The target was TnpB, an IS66 family insertion sequence element accessory protein from Gammaproteobacteria.

Target sequence: MKMFLDVPQVYLHKQPVDFRKSINGLSLLVEQEMQLSPFSGALFVFCNQQRTRLKVLYWDSTGFCLWYKRLEKDKFRWPRQMPGKILSISEQQWHWLLQGVDIQKITAHQPLHYQSVG

Starting antibody Fv, numbered sequentially along each chain: VH: QVQLVQSGGGVVQPRRSLRLSCAASGFTFSDYDMHWVRQAPGKGLEWVAVITMLLGRTYYADSVKGRFTVSRDNSKNTLYLQMNSLRAEDTSVYYCARAEYVRVSGYAYTLLFDTWGQGTLVTVSS VL: QPVLTQPPSASGSPGQRVTISCSGSSSNVSSGGVNWYQQLPGTAPKLLIYSYTNRPSGVPDRFSGSKSGTSASLAISGLQSEDEAVYYCAATDSSFNFSVVFGGGTKLTVL

Predicted starting complex, target first:
Amino acid sequence: MKMFLDVPQVYLHKQPVDFRKSINGLSLLVEQEMQLSPFSGALFVFCNQQRTRLKVLYWDSTGFCLWYKRLEKDKFRWPRQMPGKILSISEQQWHWLLQGVDIQKITAHQPLHYQSVG
Amino acid sequence: QVQLVQSGGGVVQPRRSLRLSCAASGFTFSDYDMHWVRQAPGKGLEWVAVITMLLGRTYYADSVKGRFTVSRDNSKNTLYLQMNSLRAEDTSVYYCARAEYVRVSGYAYTLLFDTWGQGTLVTVSS
Amino acid sequence: QPVLTQPPSASGSPGQRVTISCSGSSSNVSSGGVNWYQQLPGTAPKLLIYSYTNRPSGVPDRFSGSKSGTSASLAISGLQSEDEAVYYCAATDSSFNFSVVFGGGTKLTVL
Repeated sequence: MKMFLDVPQVYLHKQPVDFRKSINGLSLLVEQEMQLSPFSGALFVFCNQQRTRLKVLYWDSTGFCLWYKRLEKDKFRWPRQMPGKILSISEQQWHWLLQGVDIQKITAHQPLHYQSVG
Repeated sequence: QVQLVQSGGGVVQPRRSLRLSCAASGFTFSDYDMHWVRQAPGKGLEWVAVITMLLGRTYYADSVKGRFTVSRDNSKNTLYLQMNSLRAEDTSVYYCARAEYVRVSGYAYTLLFDTWGQGTLVTVSS
Repeated sequence: QPVLTQPPSASGSPGQRVTISCSGSSSNVSSGGVNWYQQLPGTAPKLLIYSYTNRPSGVPDRFSGSKSGTSASLAISGLQSEDEAVYYCAATDSSFNFSVVFGGGTKLTVL
């Protein structure tokens, strides 16, 4: 069963985060470092230094929710090499990331939908 | 009853300054992001600035960045826009607005301006 | 840079149905969709429709919205003289979700 059906906008915080941070600490980090509203309903995704754990913070109209995943044998392929402090990703990239796929490599090889040039 | 009442507009010469006020009532002012939106005569709406409820951070449209400063005084339930180095193209009706994020189908949210002030005309003319 | 595109004007006779379009790219429109504001002459804008199709309390049901891909439409049935206004589509900026991007506005004239 997939989590987060009909996924909203997904933002990754590229730098590792200390997972001792609670909902309050992560919501302040969203506004301060990501410069996005933590109340927007988007998924805000964080990874620990070891890339073995992932937290998702989101607002669900009545409160903040924190979804937590730990890989038992592998590490998340966290896209640290892409530019900027945050990365906006598609729903498909989100599902790939959760499966441990390196979305940086898949993004580079994805068929592009070209708009006309100029 | 949720209400935003504006004041502080007028006619001003280029390169001068003006401060707009927006007094809030009927809701917990400190719980909301507050925005400024402007409208040049005969033109459309343009987002200008926001001050956030959580950290009080301020963000600006490129057209006003470095010249305008948004601020709030939660003890007076009042939002301010300090406009410096005014230009002719700043001539507009300025609206304050209360922001709300509203859940729509699934986990999708949209940003709405659910309450607007009555508008304040600022005219910059030489 | 324009994000949402509307026709500059529209017109209709009383009792008719009028539609106003709003075009945007998927990169400019967040998953929360397109909202519509009505601005009567000399007044502040008022929320009319949110997230393509939702009508706030107090808005007559002759106002309706729809979605086609990344485009939105506002429909006004049973057109009345009091509907003469400027209609703006709007969306949350997908790259900066503290701000709202407005379309250019459509001036509706009731004949």

All structures and binding changes here were computed rather than measured, reflecting how a prediction model judged each variant's interface.

## Mutant 1: heavy 57

The first mutation put threonine in place of heavy Arg57, in CDR-H2. The starting design could not be placed reliably on the target, so the arginine had no assignable contacts. The result was a large predicted gain, and this mutant became the running best. Thr57 packed against target Glu31 and Gln32 and hydrogen-bonded to both, suggesting that a short polar side chain fitted this helix better than a long charged one.

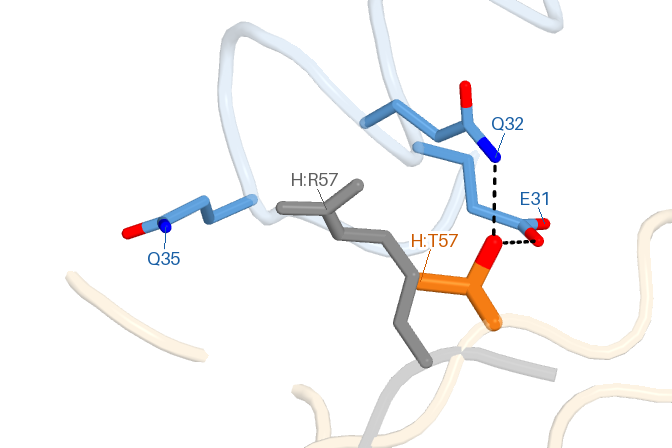
Threonine (orange) in place of heavy Arg57 (gray), with target Glu31, Gln32 and Gln35 (blue). Dashes in these pictures mark polar contacts in a single prediction; the text goes by what most predictions agree on, which may be fewer bonds.

## Mutant 2: light 95

Asparagine went in place of light Ser95, a CDR-L3 residue that grazed target Leu36. Predicted binding was essentially unchanged, and serine stayed. Asn95 only brushed target Gln35 and Leu36, probably too lightly to matter, while heavy Tyr101 lost its packing against target Phe39.

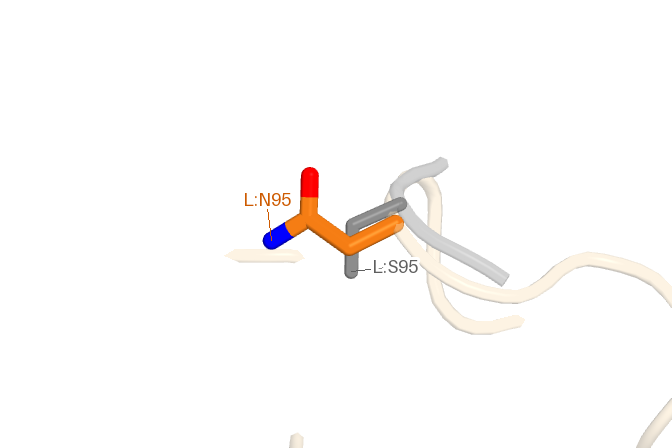
Asparagine in place of light Ser95, with no target residue near enough to draw.

## Mutant 3: heavy 54, 55 and 109

This mutant had phenylalanine in place of heavy Leu54, proline in place of heavy Leu55 and arginine in place of heavy Tyr109. In CDR-H2, Leu54 had touched target Glu31 and Phe39, and Leu55 target Leu28, Glu31 and Gln32. Tyr109, in CDR-H3, had rested on target Ser40, Gly41 and Trp59 and hydrogen-bonded to the Ser61 backbone.

A large predicted loss ruled out the combination, which had no dependable pose. Proline may have distorted its loop, or arginine may have sacrificed aromatic packing, but the effects could not be separated.

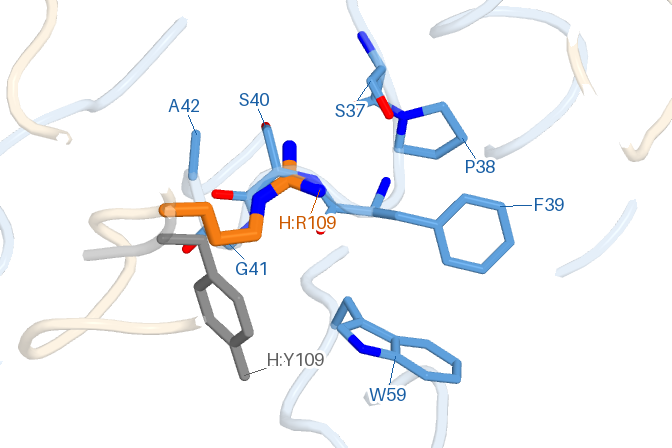
Arginine in place of heavy Tyr109, overlaid on the earlier pose, with target Ser40, Gly41 and Trp59.

## Mutant 4: heavy 54, light 98

Next came asparagine in place of heavy Leu54, which lay against target Glu31 and Phe39, and tryptophan in place of light Phe98, which contacted target Glu31, Gln35, Leu36 and Ser37. The predicted loss was large, and neither was kept. The binding orientation became uncertain, perhaps because asparagine removed hydrophobic contact or the bigger ring crowded its site.

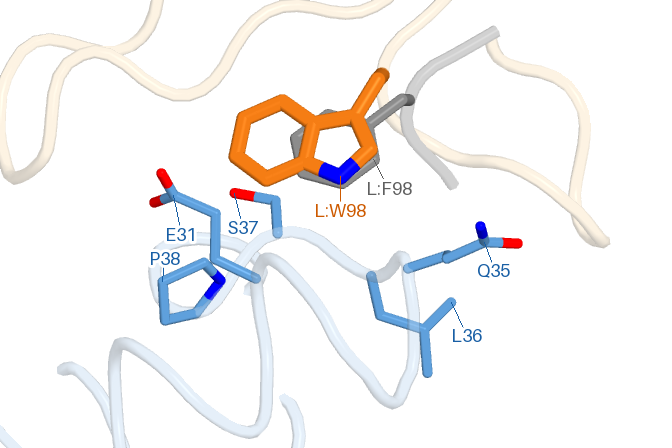
Tryptophan in place of light Phe98, with target Glu31, Gln35, Leu36 and Ser37.

## Mutant 5: heavy 56

Asparagine was tried in place of heavy Gly56, which skimmed target Glu31. Predicted binding held level, so the running best stood. Asn56 found no consistent partner, and heavy Leu54 came off target Glu31, a contact that seemed dispensable.

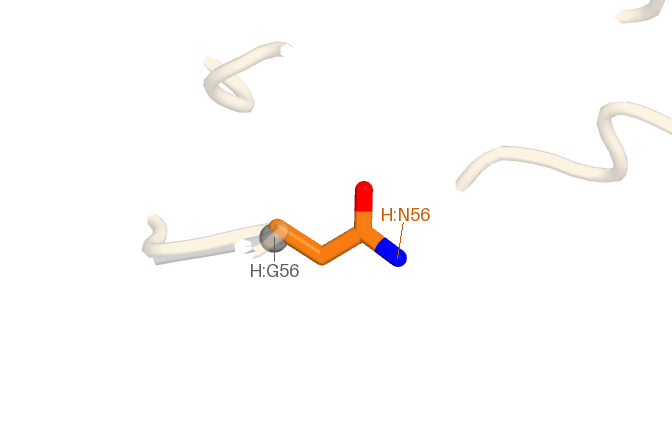
Asparagine in place of heavy Gly56, with no target residue within drawing range.

## Mutant 6: heavy 107

Serine in place of heavy Tyr107 removed a CDR-H3 ring that lay against target Asp6, Val7 and Pro8. The mutation was neutral in the prediction and was not retained. Ser107 hydrogen-bonded to the backbone of target Asp6 and Val7 and still touched Asp6 and Pro8, possibly compensating for the ring.

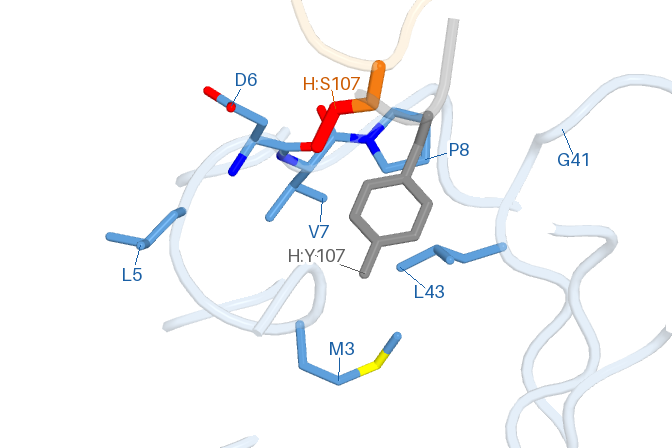
Serine in place of heavy Tyr107, with target Asp6, Val7 and Pro8.

## Mutant 7: heavy 59, light 97

Lysine in place of heavy Tyr59 accompanied phenylalanine in place of light Asn97. The tyrosine had touched target Gln35 and hydrogen-bonded to the Glu31 backbone. The asparagine had touched target Leu36 and hydrogen-bonded to Ser40 and the Ser37 backbone.

The pair brought a large predicted loss and was dropped. No reliable complex emerged. Phenylalanine lacks asparagine's hydrogen-bonding amide and lysine lacks tyrosine's rigid ring, so either could have been responsible.

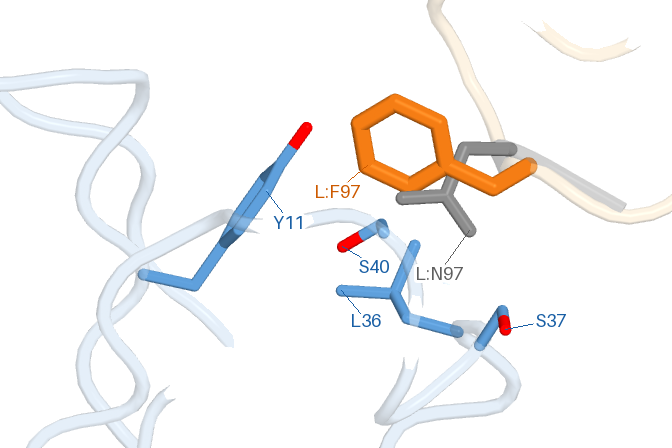
Phenylalanine in place of light Asn97, with target Tyr11, Leu36, Ser37 and Ser40.

## Mutant 8: heavy 101, light 97

Tryptophan went in place of heavy Tyr101, which sat against target Ser37, Phe39 and Ser40, and histidine in place of light Asn97, which engaged target Leu36, Ser37 and Ser40. A large predicted gain made this the running best.

Trp101 kept those contacts and added a hydrogen bond to target Ser37. His97 packed against target Tyr11, Leu36 and Ser37, hydrogen-bonded to Tyr11 and the Ser37 backbone, and paired its backbone with that of Gln35. Heavy Tyr109 gained a backbone hydrogen bond with target Ser40, while heavy Leu54 left target Glu31. Rings that also hydrogen-bond plausibly suited this partly polar loop, though neither mutation was tested alone.

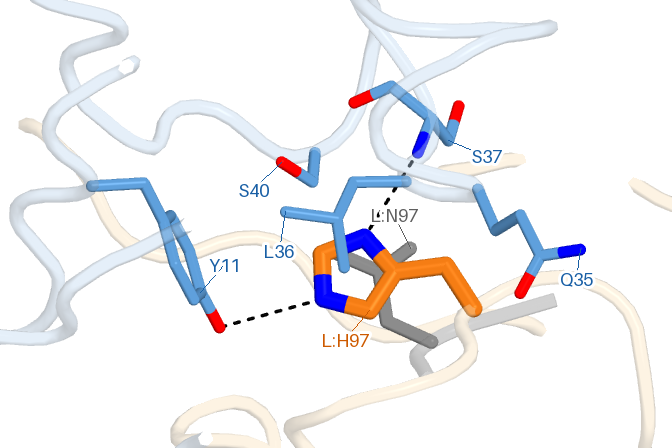
Histidine in place of light Asn97, with target Tyr11, Gln35, Leu36 and Ser37.

## Mutant 9: heavy 107, light 27 and 94

This mutant carried phenylalanine in place of heavy Tyr107, valine in place of light Ser27 and arginine in place of light Ser94. Tyr107 by now touched target Phe4, Val7, Leu43 and Tyr58, Ser27 had no regular partner, and the Ser94 backbone hydrogen-bonded to target Tyr11.

With no appreciable predicted change, all were set aside. Those contacts persisted, presumably because they needed neither the tyrosine hydroxyl nor the serine side chains, although heavy Tyr109 stopped packing against target Ser61.

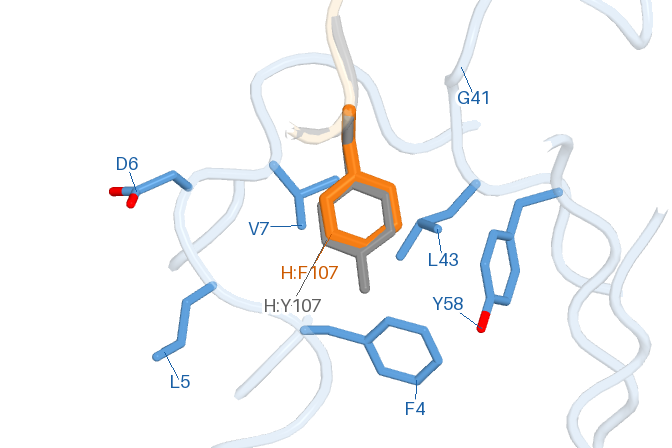
Phenylalanine in place of heavy Tyr107, with target Phe4, Val7, Leu43 and Tyr58.

## Mutant 10: heavy 101, light 27

Tyrosine returned in place of heavy Trp101, which contacted target Ser37, Phe39 and Ser40, alongside aspartate in place of the unengaged light Ser27. A predicted loss followed, leaving the running best intact. Tyr101 held target Ser37 and Phe39 but missed Ser40. The smaller ring may have covered the loop less well, though the aspartate could also have contributed.

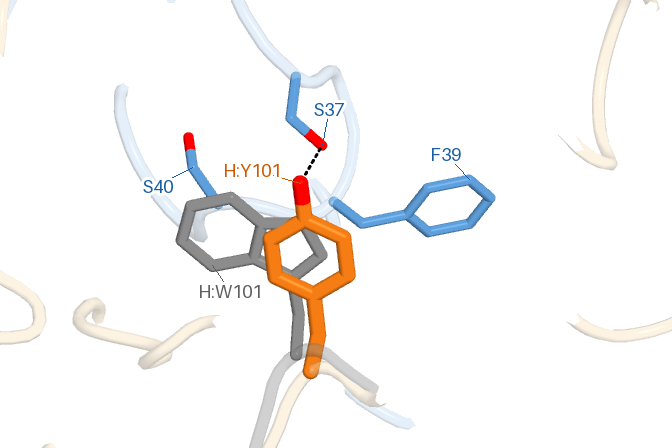
Tyrosine in place of heavy Trp101, with target Ser37, Phe39 and Ser40.

## Mutant 11: heavy 57

Arginine went back in place of heavy Thr57, the hydrogen-bond partner of target Glu31 and Gln32. This alone caused a large predicted loss, so threonine remained. Arg57 merely leaned on target Gln32. Heavy Tyr59 lost target Glu31 and Gln35, and heavy Leu54 shifted from target Phe39 to Leu28 and Glu31. Despite the nearby acid, arginine's bulk apparently unsettled CDR-H2.

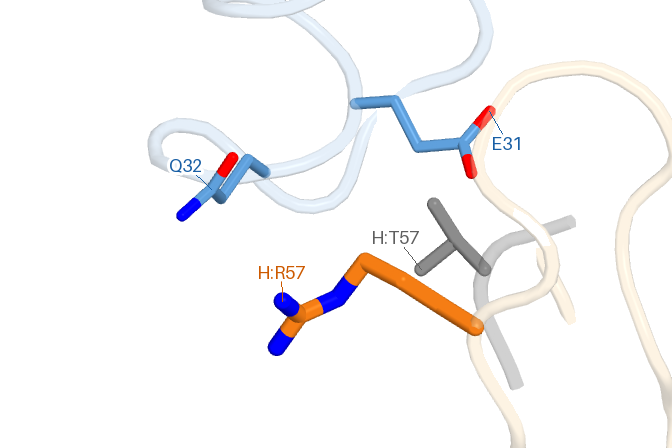
Arginine in place of heavy Thr57, with target Glu31 and Gln32.

## Mutant 12: heavy 57, light 94

Isoleucine went in place of heavy Thr57, beside target Glu31 and Gln32, and phenylalanine in place of light Ser94, whose backbone bonded to target Tyr11. Both were discarded after a large predicted loss. The pose was too uncertain to interpret. Isoleucine is branched like threonine but lacks its hydroxyl, a plausible cause, although the phenylalanine could not be excluded.

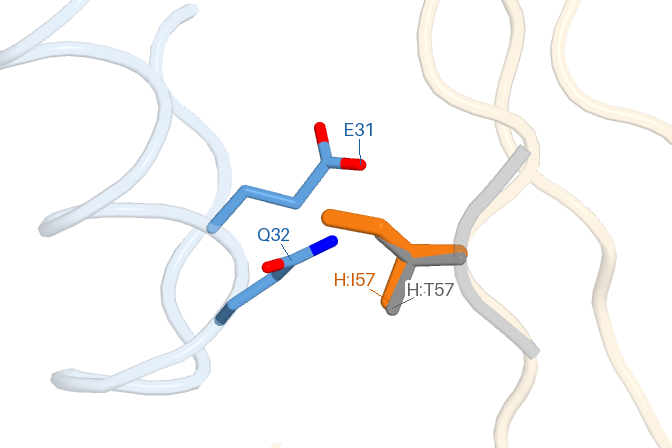
Isoleucine in place of heavy Thr57, overlaid on the earlier pose, with target Glu31 and Gln32.

## Mutant 13: light 95

Threonine was put in place of light Ser95, then in glancing contact with target Met34, Gln35 and Leu36. The prediction hardly moved, and serine stayed. Thr95 made the same faint contacts, consistent with a peripheral position.

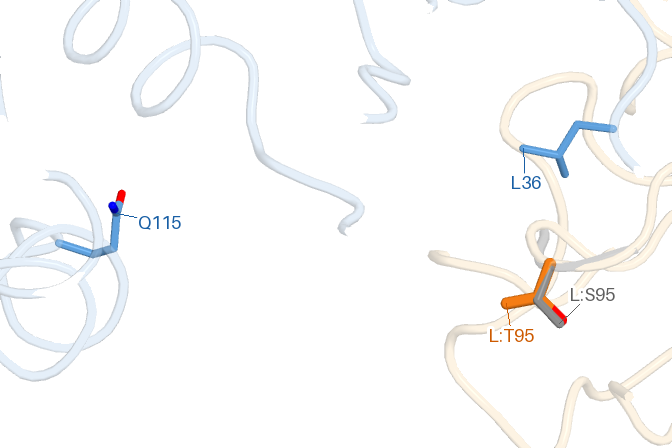
Threonine in place of light Ser95, with target Leu36 and Gln115.

## Mutant 14: heavy 53, 55 and 108

The heavy chain received lysine in place of Met53, tyrosine in place of Leu55 and glutamine in place of Ala108. Met53 had touched target Phe39, Leu55 target Leu28, Glu31 and Gln32, and Ala108 target Pro8. Together the mutations yielded a predicted gain and entered the running best.

Lys53 and Gln108 kept their predecessors' partners. Tyr55 lay along target Ser27, Leu28 and Glu31, hydrogen-bonding to Ser27, to the Asn24 backbone and, through its own backbone, to Glu31. Heavy Leu54 reached target Phe64, while heavy Tyr109 lost its backbone bond with target Ser40 and its packing against Ser61. Tyrosine's polar reach along the helix offered a likely explanation, but its share was not isolated.

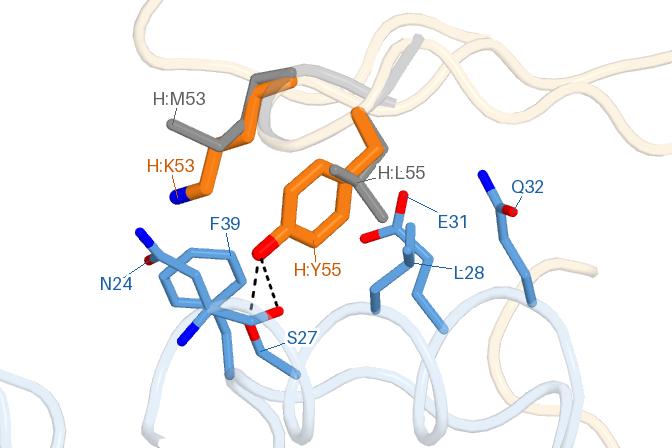
Tyrosine in place of heavy Leu55 and lysine in place of heavy Met53, with target Asn24, Ser27, Leu28, Glu31 and Phe39.

## Mutant 15: heavy 107, light 95

Asparagine went in place of heavy Tyr107, which rested against target Phe4, Val7, Leu43 and Tyr58, and glutamate in place of light Ser95, which brushed target Met34, Gln35 and Leu36. Predicted binding was about the same, and neither was adopted. Asn107 instead touched target Lys2 and Pro8 and hydrogen-bonded to the Asp6 backbone, perhaps an even trade. Glu95 stayed marginal, and light Ser31 lost target Pro8.

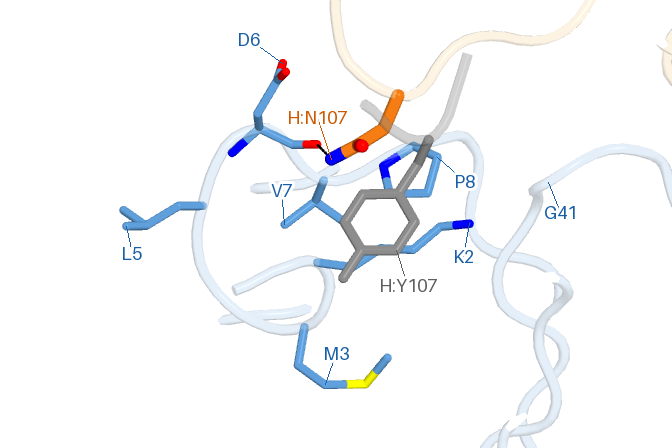
Asparagine in place of heavy Tyr107, with target Lys2, Asp6 and Pro8.

## What the predictions favored

The overall best was mutant 14, a large predicted gain over the start with a confidently modelled interface. It carried heavy Lys53, Tyr55, Thr57, Trp101 and Gln108, plus light His97.

Final sequence: VH: QVQLVQSGGGVVQPRRSLRLSCAASGFTFSDYDMHWVRQAPGKGLEWVAVITKLYGTTYYADSVKGRFTVSRDNSKNTLYLQMNSLRAEDTSVYYCARAEWVRVSGYQYTLLFDTWGQGTLVTVSS VL: QPVLTQPPSASGSPGQRVTISCSGSSSNVSSGGVNWYQQLPGTAPKLLIYSYTNRPSGVPDRFSGSKSGTSASLAISGLQSEDEAVYYCAATDSSFHFSVVFGGGTKLTVL

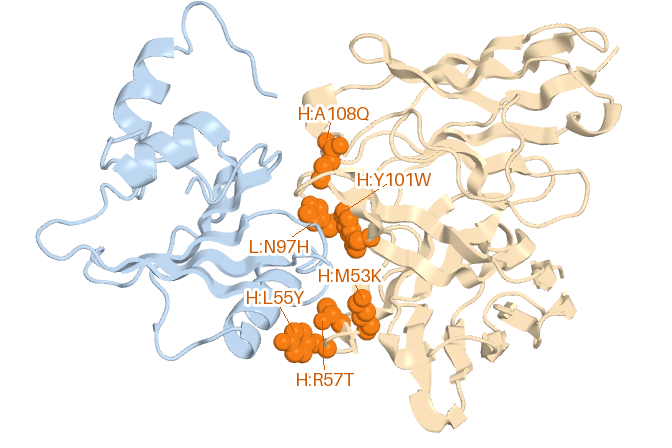
The final complex, with the target pale blue, the binder pale orange and side chains that differ from the start as orange spheres.

Along the target's Asn24 to Gln32 helix, the predictions favored side chains that both packed and hydrogen-bonded: compact threonine at heavy 57, flanked by tyrosines at heavy 55 and 59. Around the target's Gln35 to Gly41 loop, they favored rings, namely heavy Trp101 and Tyr109 and light His97 and Phe98, with hydrophobic heavy Leu54 against target Phe39. Heavy 107 and light 95 tolerated varied chemistry without benefit.

The clearest thing to avoid was arginine at heavy 57. Combinations that stripped side-chain hydrogen bonding from heavy 57 or light 97, replaced heavy Leu54, or exchanged heavy Tyr59 or Tyr109 for a positive charge were also disfavored.